Student: A tryptophan sits on a target loop, right beside a serine and a proline. What site does it belong to?

Tutor: A site on a ParB/Sulfiredoxin domain-containing protein from Streptomyces, which also includes a charged helix and a second aromatic loop. All structures and effects here come from comparing computed models, and none is measured.

Student: The target sequence is MSRYTGTLPTGLLNDQQIRPGSWPTWAAVRRDFDRHREDRKTLAELTASIRKAGQREPVDLEVDDDRLGVRLADGHHRALVLMDLGIAEFTFTWCEVGFWSVKKQHKPFPYHLLGL

The starting minibinder, our first template, is GPREPSADDVRTVAEAVAALIRTARAARARALRERASPEDKARTVHKLRKRLRKLQRRLFEKLAGQGVDEDGLHRLLKRYHEKAEAALEPILQ

Predicted structure:
């Protein structure tokens, strides 16, 4: 049994459309990762891997229907690398807030939340 | 058929989540004492959220594998997810 996977333009990874999970902005994510050697190493390894073989693992989007918002729940390193490499689209899975761990979403992502 | 979550199932979930909540409260106290930056607070919450998601997946797989009804388990885990998030959100302040 598989959960829904899809693709979205990488340009949607911004502070107004697909926001980072716990950080206030994508710039804050970059600053945090740049301050930590382990995160710099992960970014470098993912850059080499994605340049060579593309994205292997989808990122996880989280939808909050009450706030009509979309955030990245997991995959921030991959997201930053995809943005930096200019990759046109990224792959994702998704869940509703609070349900990510317990209910796989088999139905399509609610693209209308992103104006699509 | 599948069974409703028992009192023991509820206790299992509650105890596991309580440990994470204690960690979150300690992290908040440290962040306040140290005047942690917004980025440090976000990093802490992100890591704890990642732990919470992994914990809930493990609890779901365990209890569903023991025959607990998935809808009942979903409701139980959602309740405790909400309790954990209530402990995490204040860290971001």
């Amino acid at each position: 049994m598989s959960r829904y996977t899809g693709t979205l333009p990488t340009g949607l990874l911004n502070d107004q459309q697909i926001r980072p999970g716990s950080w206030p902005t994508w710039a804050a994510v970059r600053r945090d990762f740049d301050r930590h050697r382990e995160d710099r190493k992960t970014l470098a390894e993912l850059t080499a891997s994605i340049r060579k073989a593309g994205q292997r693992e989808p990122v996880d989007l989280e939808v909050d229907d009450d706030r009509l918002g979309v955030r990245l729940a997991d995959g921030h390193h991959r997201a930053l690398v995809l943005m930096d490499l200019g990759i046109a689209e990224f792959t994702f899975t998704w869940c509703e807030v609070g349900f990510w761990s317990v209910k796989k979403q088999h139905k399509p992502f609610p693209y209308h939340l992103l104006g699509l | 058929g599948p069974r409703e979550p028992s009192a023991d199932d509820v206790r299992t979930v509650a105890e596991a989540v309580a440990a994470l909540i204690r960690t979150a409260r300690a992290a908040r106290a440290r962040a306040l004492r140290e005047r942690a930056s917004p980025e440090d607070k976000a990093r802490t919450v992100h890591k704890l959220r990642k732990r919470l998601r992994k914990l809930q997946r493990r609890l779901f797989e365990k209890l569903a594998g023991q025959g607990v009804d998935e809808d009942g388990l979903h409701r139980l885990l959602k309740r405790y997810h909400e309790k954990a998030e209530a402990a995490l959100e204040p860290i971001l302040q």

How do they meet?

Tutor: The binder's second helix runs past target Trp23 and the charged helix, while its third helix meets the loop around target Phe99.

Student: What does the binder mutant p.Glu39Gln/p.Arg43Thr do?

Tutor: It scores far below the template. Binder Glu39 forms a salt bridge with target Arg31, while binder Arg43 bridges to target Asp32 and Asp39 and hydrogen-bonds to His36. The mutant cannot be placed reliably, plausibly because neutral side chains cannot replace those charge pairs.

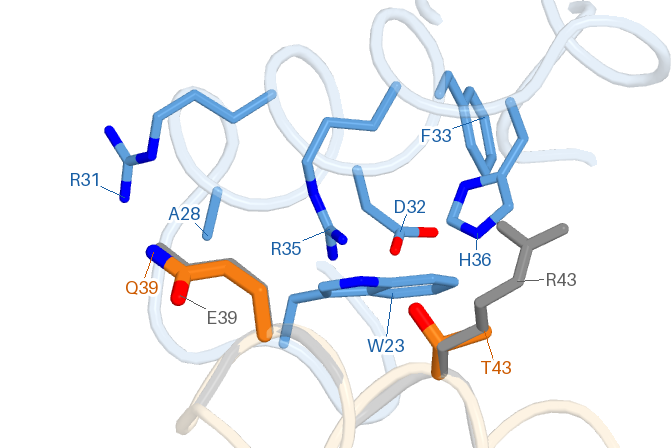
Binder p.Glu39Gln/p.Arg43Thr near target Arg31, Asp32 and His36, with old side chains gray, new ones orange and target residues blue. Only one of the repeated predictions is pictured each time, with dashes for its possible hydrogen bonds; the discussion ignores those that don't recur across predictions.

Student: And p.Ala42Leu/p.Leu77Val?

Tutor: Computed binding goes down sharply, with no dependable pose. In the template, binder Ala42 rests against target Ser22 and Trp23, and binder Leu77, on the third helix, against target Val102. Leucine may crowd the first spot, or valine may fall short of the second.

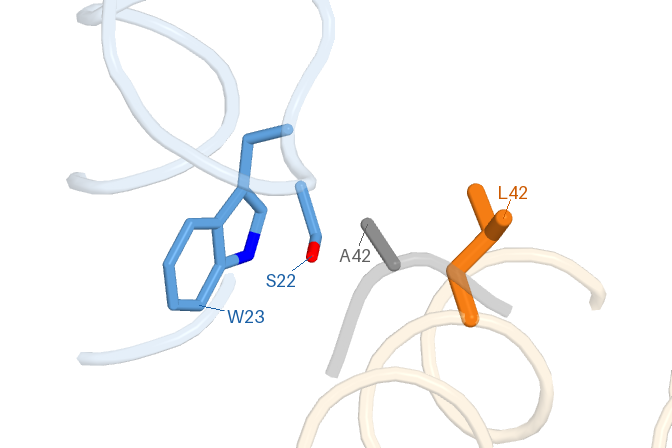
Binder p.Ala42Leu beside target Ser22 and Trp23.

Student: What about p.Arg49Ile/p.Arg53Glu?

Tutor: It is predicted to bind far worse, and its position is uncertain. Binder Arg49 hydrogen-bonds to target Ser22, and binder Arg53 to the backbone of target Ala73, while also touching Trp100. Neither replacement side chain can donate those bonds, and the glutamate may be repelled by nearby target Asp74.

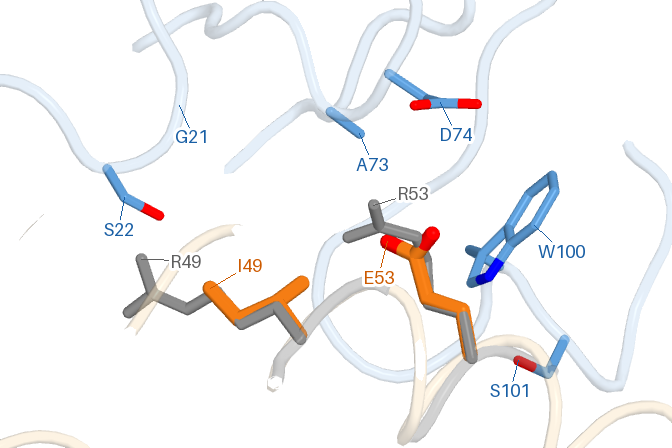
Binder p.Arg49Ile/p.Arg53Glu near target Ser22, Ala73 and Asp74.

Student: How does p.Ala42Gly/p.His74Asn fare?

Tutor: It scores above the template and replaces it. Binder Gly42 only grazes target Ser22 and Trp23. On the third helix, Asn74 keeps the histidine's contact with target Phe99, loses Val102 and gains a hydrogen bond to Ser101. Binder Glu39 now touches target Asp32 and makes a backbone hydrogen bond with Trp23, and binder Arg49 bonds to the target Gly21 backbone. Losing a methyl group may let the helix settle closer, though either mutation could contribute.

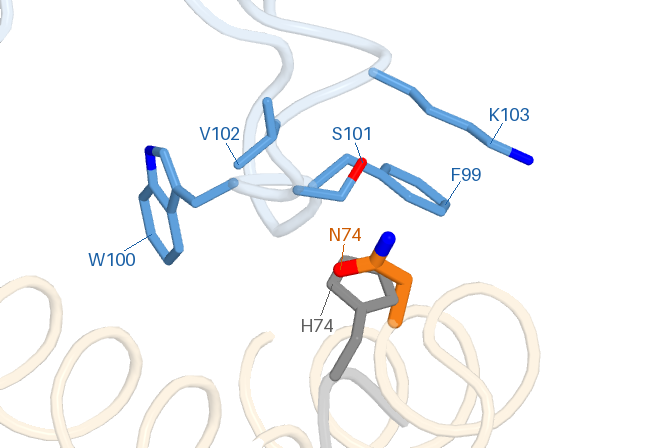
Binder p.His74Asn beside target Phe99, Ser101 and Val102.

Student: From that template, what does p.Arg25Gln/p.Gly42Ala do?

Tutor: It is predicted to be deleterious. Binder position 25, on the first helix, has no lasting target contact in either form. Ala42 leans on target Trp23, but binder Glu39 loses its backbone bond to Trp23 and its packing with target Arg31 and Asp32. I suspect the methyl group acts as a wedge.

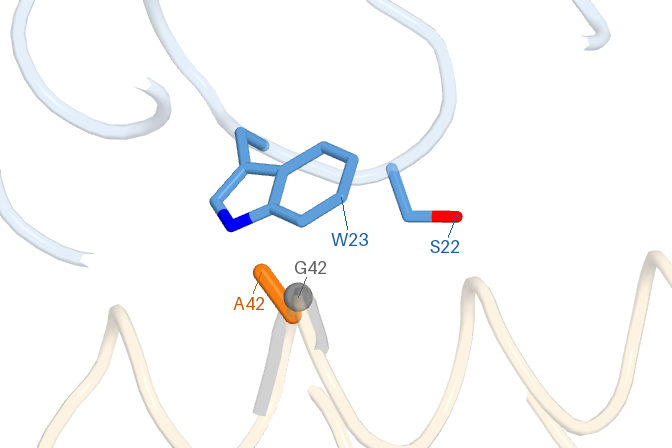
Binder p.Gly42Ala beside target Ser22 and Trp23.

Student: And p.Arg30Lys/p.Arg57Asp?

Tutor: It is predicted to be neutral, so the template stays. Binder position 30 remains out of contact. Replacing binder Arg57 removes a positive charge near target Arg3, and the aspartate just brushes Trp100. Binder Gln56 gains a hydrogen bond to target Trp100, and binder Lys78 shifts from target Phe99 to Gly98. These changes apparently matter little or cancel out.

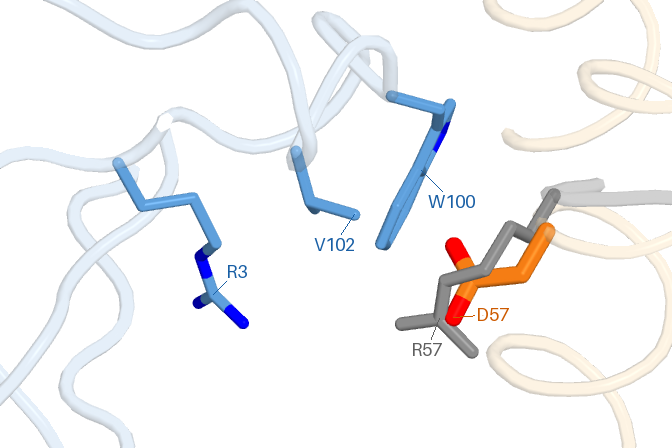
Binder p.Arg57Asp near target Arg3 and Trp100.

Student: What happens with p.Gly42Ala/p.Asn74Gln?

Tutor: Computed binding goes down. The longer binder Gln74 still touches target Phe99 but lacks the hydrogen bond to Ser101. With Ala42, binder Glu39 again loses its backbone bond to target Trp23. That repetition supports the wedge idea, without separating the two mutations.

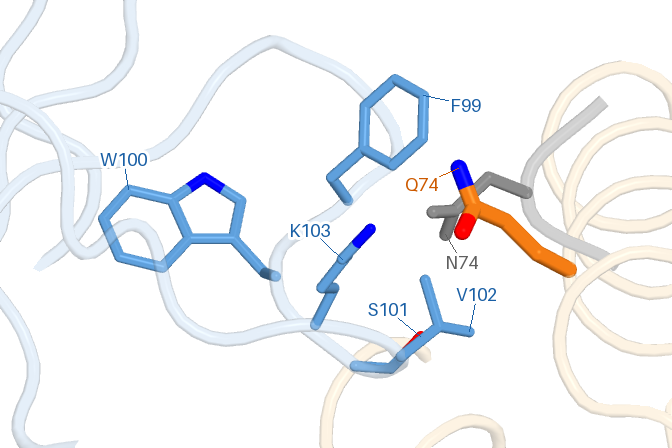
Binder p.Asn74Gln beside target Phe99 and Ser101.

Student: How about p.Pro38Val/p.Gln56Gly?

Tutor: This mutant is predicted to bind better and becomes the template. Binder Pro38 has no steady contact, whereas Val38 nestles against target Pro24, a natural nonpolar pairing. Binder position 56 only skims target Trp100, before and after. Binder Leu77 gains contact with Trp100, while binder Lys78 leaves target Phe99. The valine is an appealing explanation, but the glycine may share the credit.

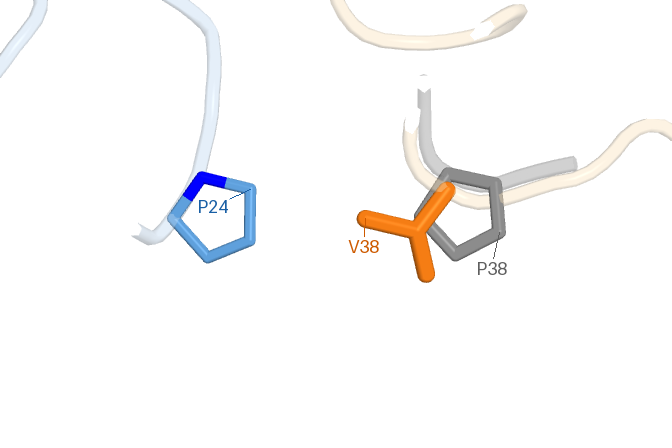
Binder p.Pro38Val beside target Pro24.

Student: On this template, what does p.Gly42Pro/p.Gly56Met do?

Tutor: It is computed to be strongly unfavorable. Binder Pro42 meets target Trp23 and binder Met56 meets target Trp100, yet Val38 leaves target Pro24, and Glu39 loses target Ala28 and its backbone bond to Trp23. Proline adds bulk and lacks the backbone hydrogen a helix uses, so it may displace this whole stretch.

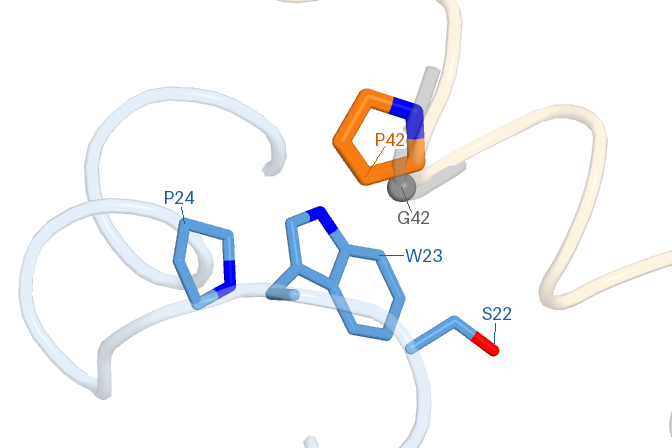
Binder p.Gly42Pro near target Ser22, Trp23 and Pro24.

Student: And p.Glu39Asp/p.His81Asn?

Tutor: It scores well below the template, without a trustworthy pose. Binder Glu39 by now forms salt bridges with target Arg31 and Arg35, and binder His81, on the third helix, lies against target Trp100. Aspartate keeps the charge with less reach, and asparagine gives up the ring. Either could be costly.

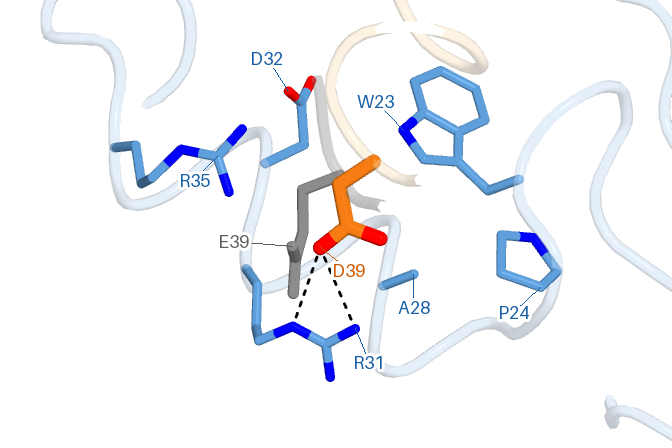
Binder p.Glu39Asp near target Arg31 and Arg35.

Student: What of p.Gly42Tyr/p.Arg43Gln?

Tutor: Predicted binding is far worse, and no clear arrangement emerges. Tyrosine puts a large ring where binder Gly42 approaches target Trp23. Glutamine removes the charge that binder Arg43 offers target Asp32 and Asp39. Crowding and lost salt bridges are both plausible causes.

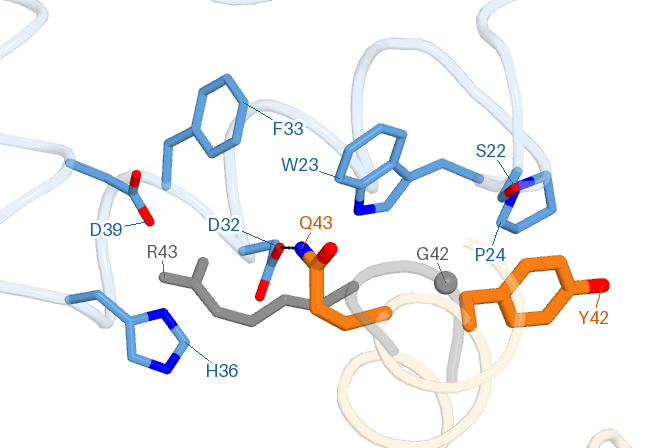
Binder p.Gly42Tyr/p.Arg43Gln near target Trp23, Asp32, His36 and Asp39.

Student: How does p.Val38Lys/p.Phe60Tyr compare?

Tutor: It is predicted to be highly deleterious, and its docking is uncertain. Lysine replaces binder Val38's compact nonpolar contact with target Pro24 with a long, charged chain. Binder Phe60, farther along the second helix, rests on target Trp100 and Ser101, where an added hydroxyl may fit poorly.

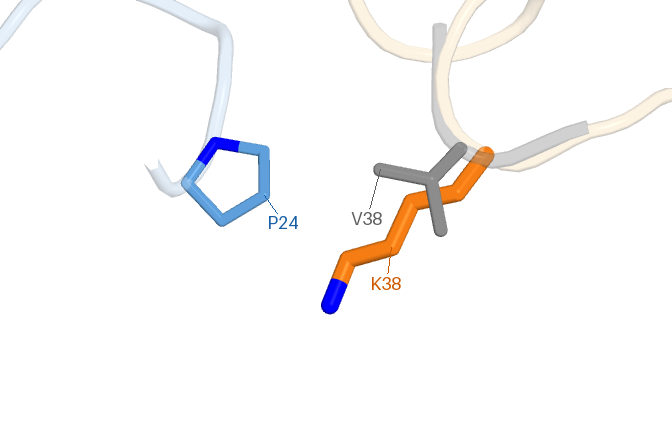
Binder p.Val38Lys beside target Pro24.

Student: And p.Glu39Tyr/p.Gly56Phe?

Tutor: Computed binding drops steeply, leaving no reliable pose. Tyrosine at binder position 39 cannot form salt bridges with target Arg31 and Arg35. Phenylalanine adds bulk where binder Gly56 skims target Trp100, and may not have room.

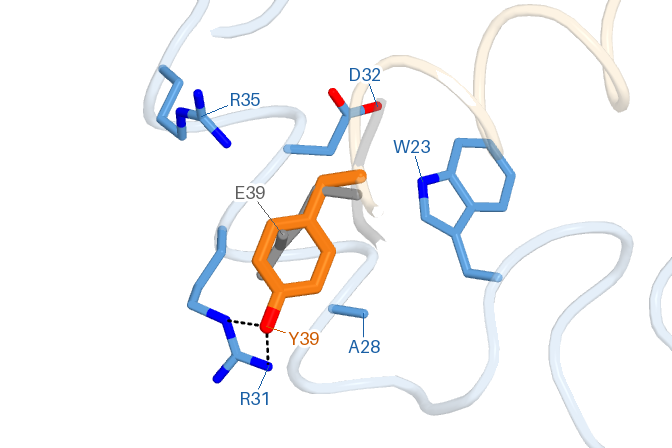
Binder p.Glu39Tyr near target Arg31 and Arg35.

Student: What does p.Arg49His/p.His81Trp give?

Tutor: A mutant that scores far below the template and cannot be placed with confidence. Histidine is probably too short to reproduce binder Arg49's hydrogen bonds to target Gly21 and Ser22. Tryptophan enlarges binder His81's ring beside target Trp100, perhaps too much.

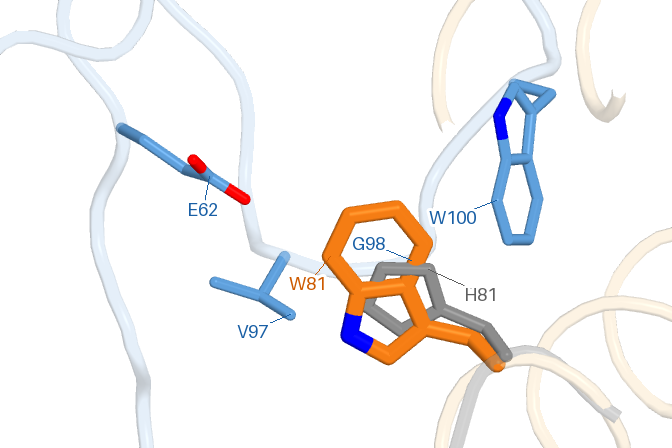
Binder p.His81Trp near target Gly98 and Trp100.

Student: What about combining p.Glu39Asp/p.Arg49His?

Tutor: That is computed to be very unfavorable, with the pose unresolved. Both binder side chains get shorter, one facing target Arg31 and Arg35, the other Gly21 and Ser22. Binder His81 is intact here, so the loss needs no change there, but these two mutations remain entangled.

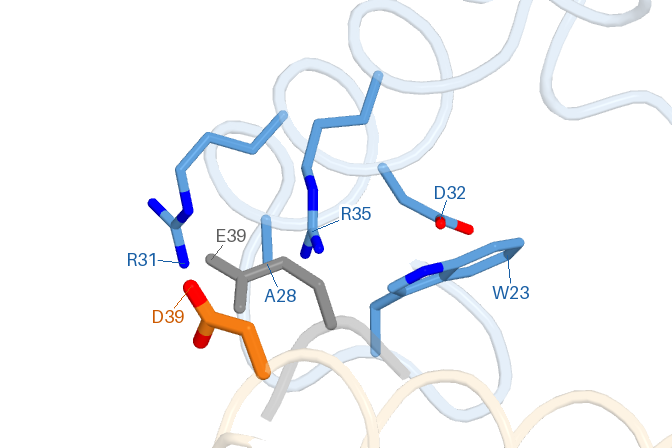
Binder p.Glu39Asp near target Trp23, Arg31 and Arg35.

Student: And p.Glu39Asp/p.Asp71Ile?

Tutor: It is predicted to bind much worse. Binder Asp39 keeps the salt bridge with target Arg31 but loses Arg35, the packing with Ala28 and Asp32, and the backbone bond to Trp23. On the third helix, isoleucine removes binder Asp71's salt bridge with target Lys104. Binder Arg43 and Arg49 also lose their hydrogen bonds to target His36 and Gly21, respectively. This suggests that position 39 needs length as well as charge, although the lost Lys104 bridge may count too.

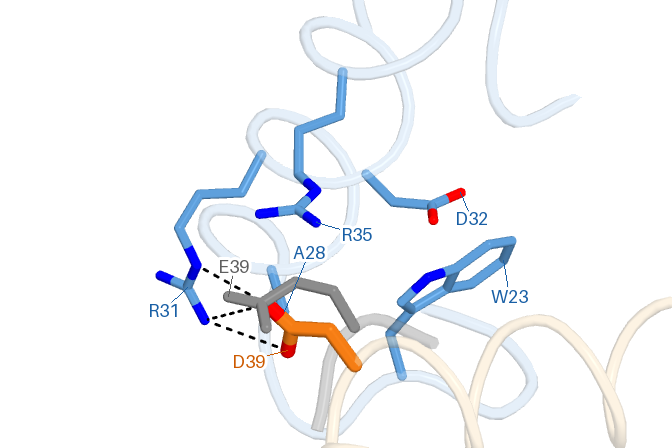
Binder p.Glu39Asp near target Ala28, Arg31, Asp32 and Arg35.

Student: How does p.Glu39Arg/p.Phe60Tyr do?

Tutor: Computed binding falls a long way, and no convincing pose remains. Arginine at binder position 39 would face the like charges of target Arg31 and Arg35. That repulsion could suffice, so the effect of binder Tyr60 beside target Trp100 stays uncertain.

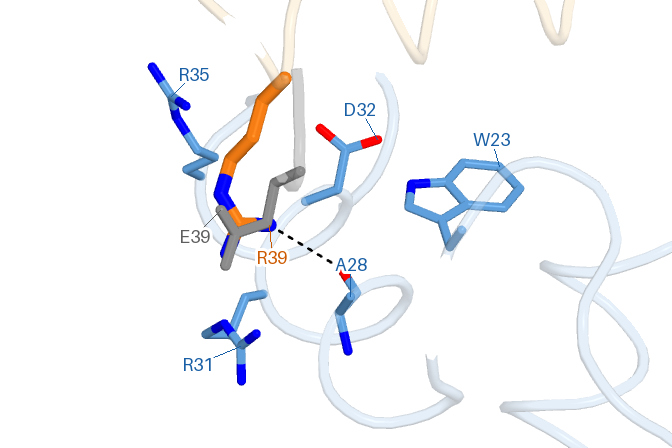
Binder p.Glu39Arg near target Arg31 and Arg35.

Student: Which design comes out best overall?

Tutor: The template carrying p.Pro38Val/p.Ala42Gly/p.Gln56Gly/p.His74Asn. It scores far above the starting design and has a confidently predicted interface.

Its sequence is GPREPSADDVRTVAEAVAALIRTARAARARALRERASVEDKGRTVHKLRKRLRKLGRRLFEKLAGQGVDEDGLNRLLKRYHEKAEAALEPILQ

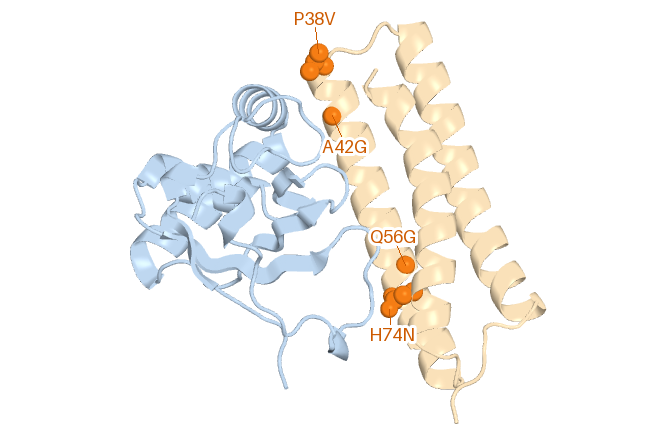
The final complex, with the target pale blue, the binder pale orange and side chains that differ from the start as orange spheres.

Student: So what does this target want from a binder?

Tutor: The predictions favor long, complementary charges on the second helix: binder Glu39 for target Arg31 and Arg35, and binder Arg43 for target Asp32 and Asp39. Binder Arg49 and Arg53 supply hydrogen bonds to target Gly21, Ser22 and Ala73, while binder Lys50 and Asp71 pair with target Asp74 and Lys104.

Beside target Trp23, they favor glycine at binder position 42, with a compact nonpolar valine at 38 against target Pro24. Around target Trp100, they favor binder Phe60, Leu77 and His81 for packing, little bulk at 56, and a short polar asparagine at 74, which bonds to the Trp100 backbone in the final model.

Because the mutations come in pairs, each preference is an inference. Still, the predictions argue against adding any side chain at binder position 42, shortening or neutralizing 39, 43 and 49, or placing a positive charge opposite target Arg31 and Arg35.